# Design review: a minibinder against a PTS sugar transporter subunit IIA

The starting design is a 73-residue minibinder that sits on its target through two helices and the loops that follow them. The target is a PTS sugar transporter subunit IIA from Verrucomicrobiota, possibly a single domain of it.

Target: MVESNRSLQLHLLLSRSTIVLSLQARTRDEVLRELAARVPGLEGRPERLEELVEALRDREELHSTGIGEGVALPHARQPLPHLSDRPVLVFGRHPGGVAFRAVDGRPVRLFFLMLAPDLTVHLAMLARISRLLRQVALREALMTAATPEAVIELLREAEARLDQGR

Starting design: EKVFNVELKKEGENEFRVTVKDKDGKVRKFKADSEEAAKLFVELLEDFNEEGDEIWAYFLIGIFEEDYGFKPI

On the binder's first helix, L40 and L44 rest against target L123 and A127, while D47 pairs with target R131. Binder F48, in the next loop, lies against target S130, R131 and R134.

On the second helix, binder D53 pairs with target R134, and binder W56 and F59 both meet target I67. Binder L60, I63 and F64 cover target L126 and L123. Toward the end of the binder, E66, D67 and Y68 reach a region that includes target R59, H63, H75 and L119.

All structures and outcomes here are computed, and none has been confirmed by experiment. Each step is made on, and compared with, the best design so far, called the parent.

## The aromatic and aliphatic contacts

Step 1 makes the binder change W56D, and predicted binding is far weaker. In the parent, the tryptophan spans target I67, S130, L133 and R134. With aspartate, the binder cannot be placed reliably, so there are no new contacts to read. The likely cause is the loss of a broad nonpolar surface, which a short, charged side chain cannot replace even with an arginine nearby.

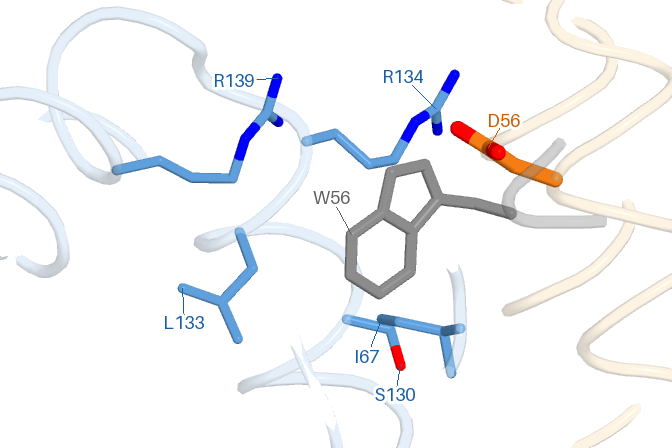
Binder W56D, with the old side chain in gray, the new one in orange, and target residues including I67, S130, L133 and R134 in blue. Here and below, any dashes link polar atoms that lie close in one sampled model; the discussion ignores those that don't recur across predictions.

With F48I+D67N in step 2, the modelled interaction gets weaker. The parent's F48 lies along target S130, R131 and R134, and its D67 forms a salt bridge with target R59 and a hydrogen bond to target H75. The variant's position on the target is uncertain. Losing the ring, the charge or both could be responsible.

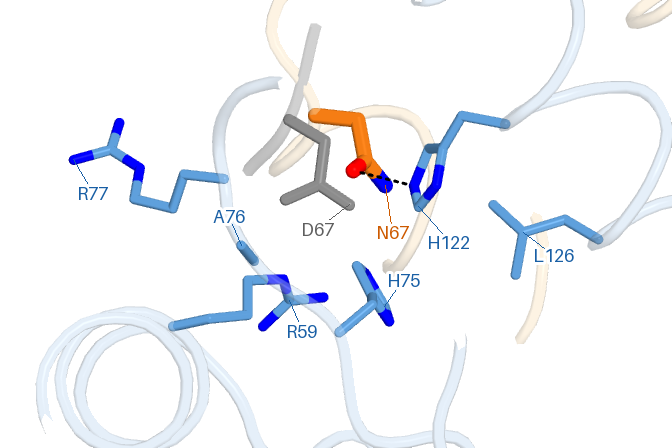
Binder D67N among target R59, H75, R77 and H122.

Step 3, I63L, is predicted to be harmless, though no improvement. Leucine keeps the contact with target L126 and adds target H75, while binder E36 and F70 pick up target T120 and L123. The added contacts bring no evident benefit, and the parent keeps isoleucine.

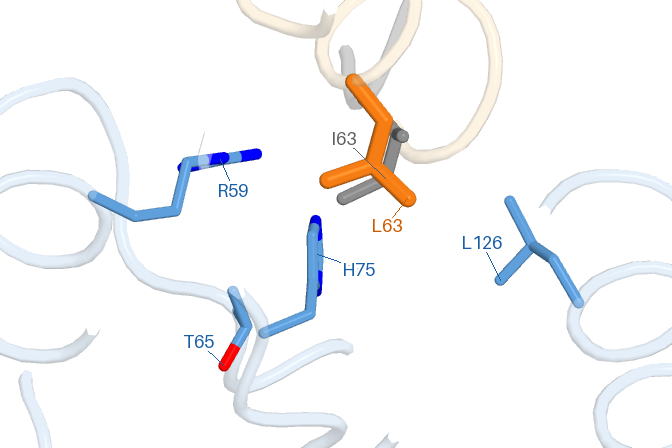
Binder I63L beside target R59, T65, H75 and L126.

Predicted binding is about the same after step 4, L44V. Valine touches target A127 as leucine does, although binder F59 loses target L73. A smaller nonpolar side chain seems sufficient here, but the change is not carried forward.

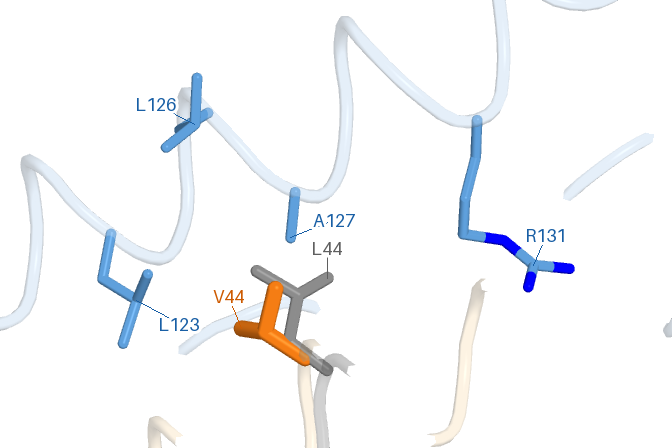
Binder L44V with target L123, L126, A127 and R131.

Step 5 combines I63N+Y68E and is computed to be neutral. Asparagine trades packing against target L126 for hydrogen bonds to target R59 and H75. Glutamate gives up the tyrosine's contacts with target Q78 and L119 and only grazes target R77. The binder shifts: its D67 loses both polar links, while its E36 and F41 reach target T120 and L123. Gains and losses may cancel, and the starting design remains the parent.

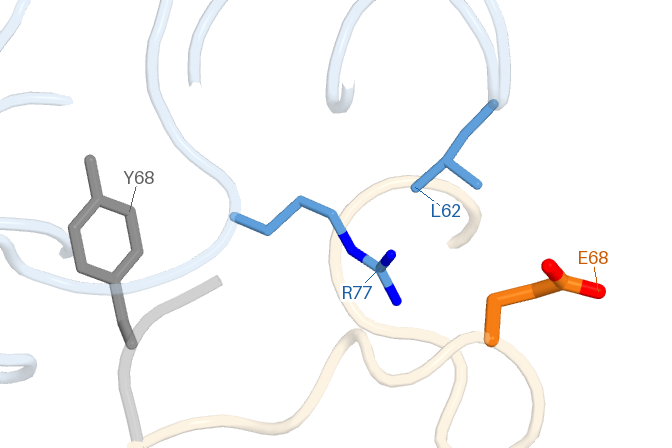
Binder Y68E near target L62 and R77, with the old binder laid onto the new pose.

## Along the target helix from L119 to R134

In step 6, D47E makes predicted binding much stronger. Either acid forms a salt bridge with target R131 and a backbone hydrogen bond to target R134. Elsewhere, binder E36 gains target T120 and L123, binder L40 gains target A127, and binder L60 leaves target L126. Glutamate's extra methylene plausibly lets the first helix settle better while keeping the charge pair. This design becomes the parent.

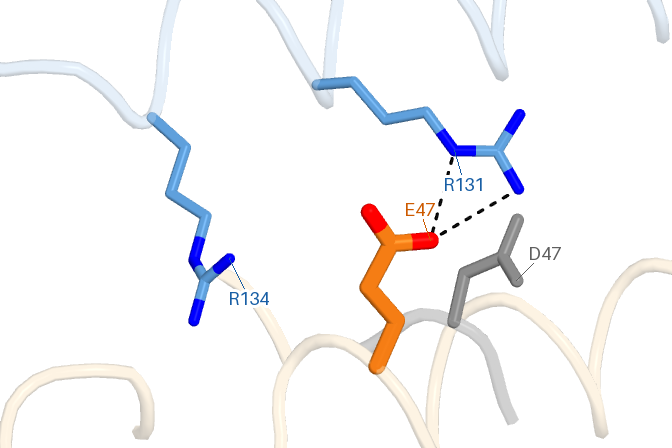
Binder D47E facing target R131 and R134.

Step 7 introduces L40T+Y68F, and the modelled interaction gets stronger. Threonine retains target L123 but loses target A127. In the current parent, binder Y68 lies against target L119, H122, L123 and L126, and phenylalanine keeps all of these. The hydrogen bond from tyrosine to target H122 goes, and binder D67 forms one with that histidine instead. A plain ring may suit this leucine-rich patch, though neither change is tested alone. Both are carried forward.

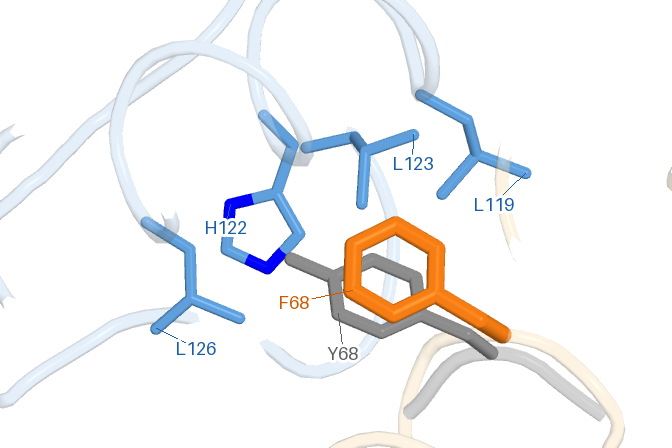
Binder Y68F with target L119, H122, L123 and L126.

The pair E47F+F59L in step 8 is computed to be highly unfavorable. Binder F47 touches target R131 and R134 but lacks the glutamate's salt bridge and backbone hydrogen bond. The parent's salt bridge from binder E43 to target R131 also disappears. Binder L59 keeps target I67 and reaches V103, but loses T65 and L73. Both poorer charge pairing and altered packing could contribute, and the parent stands.

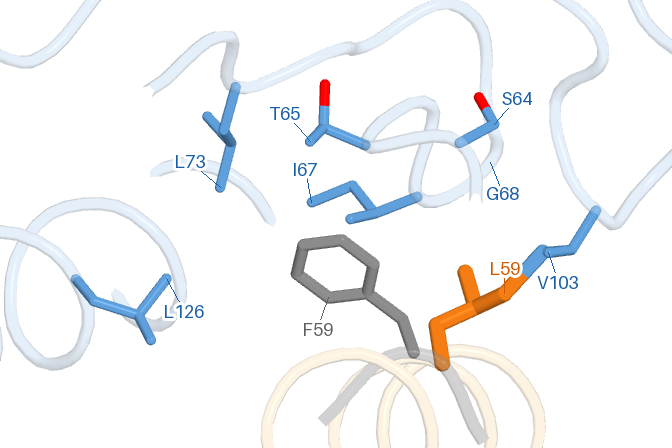
Binder F59L among target T65, I67, L73 and V103.

Step 9 is E50F, which is predicted to be harmful. In the parent, this loop glutamate forms a salt bridge with target R134. Phenylalanine finds no lasting partner, and binder F48 loses target R131. The change appears to give up a useful charge pair with no packing in return, and it is dropped.

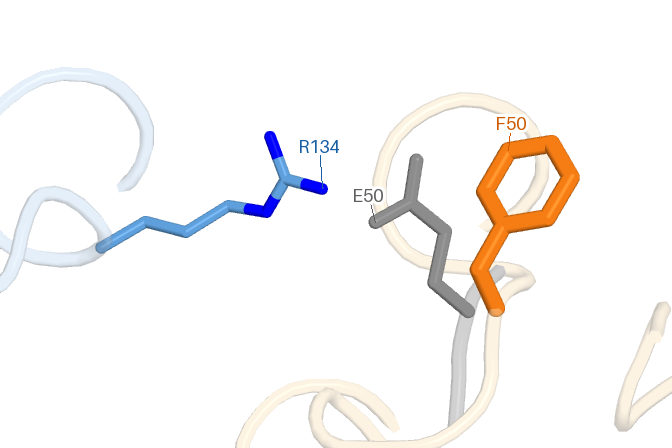
Binder E50F and target R134.

After E36D+F64N in step 10, predicted binding is much weaker. Binder residue 36 leaves target L123 and only brushes T120, while asparagine scarcely reaches target L123 and L126, which the phenylalanine covers. New contacts form with target L119, H75 and R77, but the binder's first helix loses links to target R131 and R134. Putting a small polar group against the leucines is a plausible cause, although this step cannot separate the changes. Neither is kept.

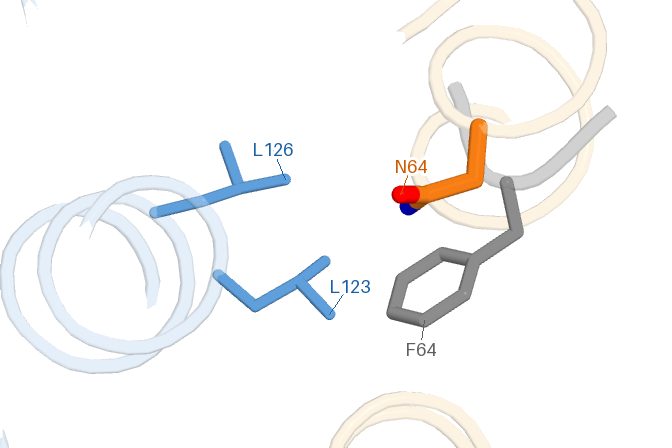
Binder F64N opposite target L123 and L126.

## Around target I67 and V103

Step 11, E51S+I55S, leaves the modelled interaction about as strong as before. Binder residue 51 has no consistent target contact in either form. Serine at 55 only skims target I67, V103 and D104, where isoleucine packs, and binder E50 loses its salt bridge to target R134. These contacts seem dispensable here, so the lost bridge may not be the whole explanation for step 9. The parent is unchanged.

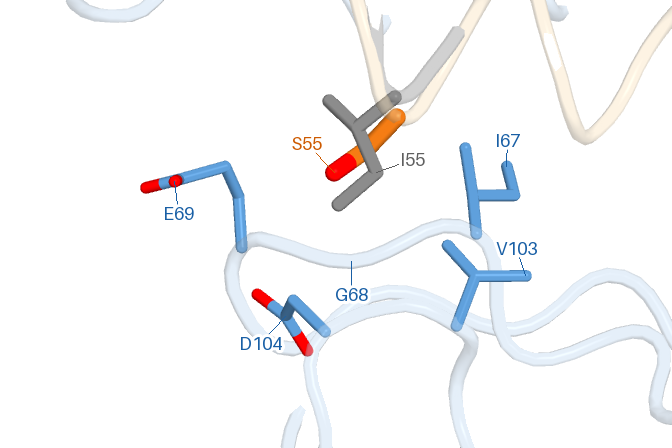
Binder I55S near target I67, G68, V103 and D104.

In step 12, I55S+W56F is computed to be unfavorable. Serine retains only target V103. Phenylalanine keeps target I67 and S130 but falls short of L133 and R134, and binder F48 and F64 lose target R131 and L126, respectively. Since I55S is tolerated in step 11, the smaller ring is the likelier cause, although the changes could act together. The parent keeps both its residues.

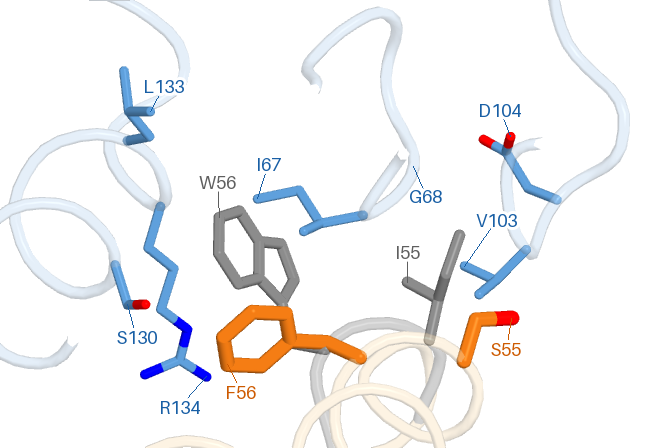
Binder I55S+W56F with target I67, V103, S130, L133 and R134.

## Around target H75, R77 and L123

Step 13 brings T40N+I63F, and the modelled interaction gets far weaker. Asparagine makes only marginal contact with target L123, where threonine packs. Phenylalanine keeps target L126 and adds H75, and binder L60 regains target L126. Meanwhile, binder E36 loses target L123, and binder E43 and L44 lose target R131. Either the polar amide or the bulkier ring could be unseating the first helix, and the pair is set aside.

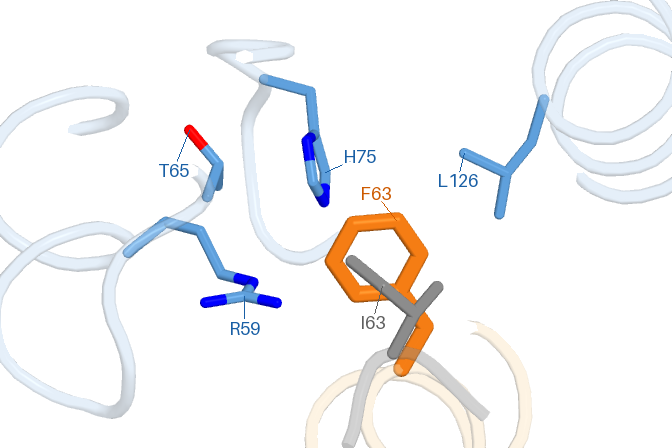
Binder I63F beside target R59, T65, H75 and L126.

E66L, in step 14, has little effect on predicted binding. Leucine keeps the contacts with target R59 and H63 and the backbone hydrogen bond to target R77. It loses the glutamate's contact with target L62, hydrogen bond to H63 and salt bridge with R77. Binder D67 gains packing against target R59 but loses its hydrogen bond to target H122. The glutamate's polar links may be worth little once competition with water is considered. The parent stays.

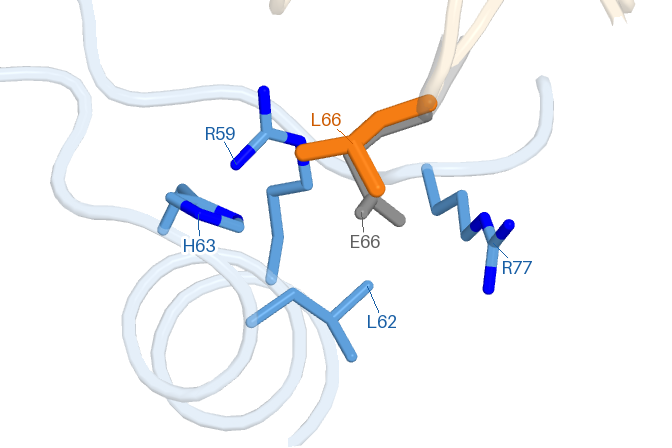
Binder E66L among target R59, L62, H63 and R77.

Step 15 makes the change E36N, predicted to be harmless but no gain. Asparagine rests against target L123 just as glutamate does, and no other contact changes. Binder position 36 therefore seems not to need a charge. The change is not adopted.

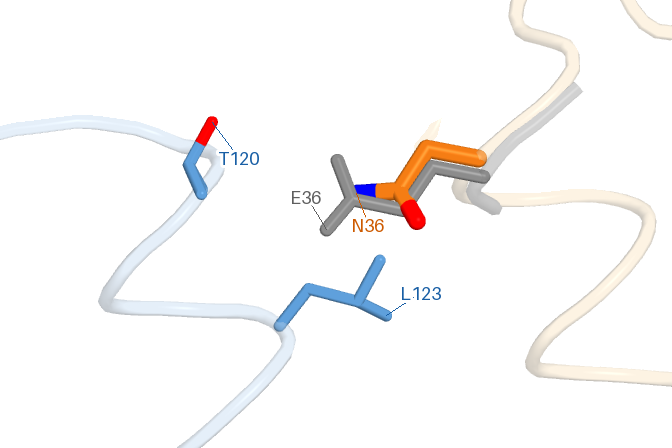
Binder E36N with target T120 and L123.

For D53R+I63N in step 16, predicted binding is weaker. Arginine hydrogen-bonds to the backbone of target R134, but replaces a salt bridge with neighboring positive charges. Asparagine exchanges target L126 for a hydrogen bond to target H75, while binder F48 loses target R131 and binder D67 loses its hydrogen bond to target H122. Repulsion is a reasonable suspect, since I63N is tolerated in step 5, but that step has a different parent and partner change. Neither change is carried forward.

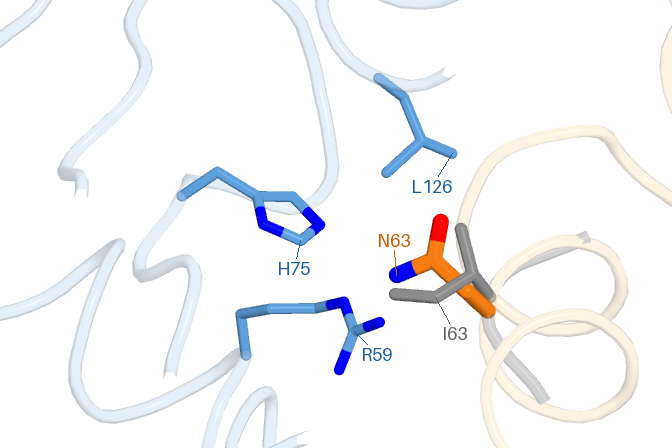
Binder I63N near target R59, H75 and L126.

## The whole interface

The best design comes from step 7 and carries L40T+D47E+Y68F. Its predicted binding is far stronger than that of the starting design, and its interface is modelled with confidence.

Final design: EKVFNVELKKEGENEFRVTVKDKDGKVRKFKADSEEAAKTFVELLEEFNEEGDEIWAYFLIGIFEEDFGFKPI

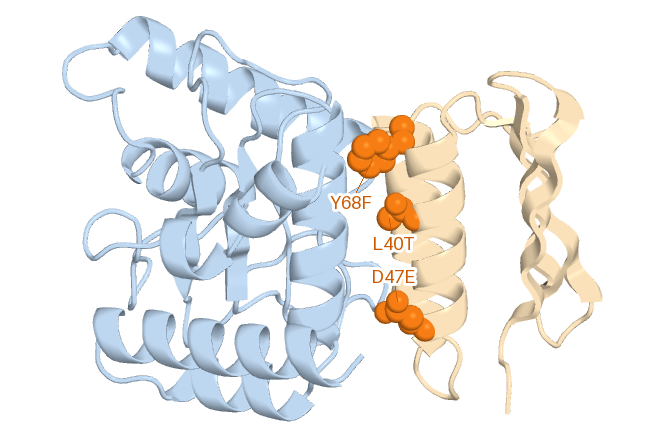
The final complex, with the target in pale blue, the binder in pale orange, and the side chains changed by L40T+D47E+Y68F as orange spheres.

The predictions favor acidic binder residues facing target R131 and R134. Glutamate at 47 is the clearest preference, and binder E43, E50 and D53 supply further salt bridges. Variants that put phenylalanine at 47 or 50, or arginine at 53, all fare worse, though only E50F is tested alone.

They also favor aromatic cover over the target's nonpolar surface: binder W56 spanning target I67 to L133, binder F48 and F59 nearby, and binder F64 and F68 over target L123 and L126. The evidence is most direct for the tryptophan. Support for the phenylalanines, for binder T40, and for binder D67 beside target R59, H75 and H122 comes from paired changes.

Binder positions 36, 44, 51, 55 and 66 each accept a replacement with little predicted effect, as does 63 with leucine. The changes to avoid, as modelled, are those that shrink W56, put nonpolar or positive side chains in place of the acids around target R131 and R134, or loosen the first helix's contacts with target L123 and R131.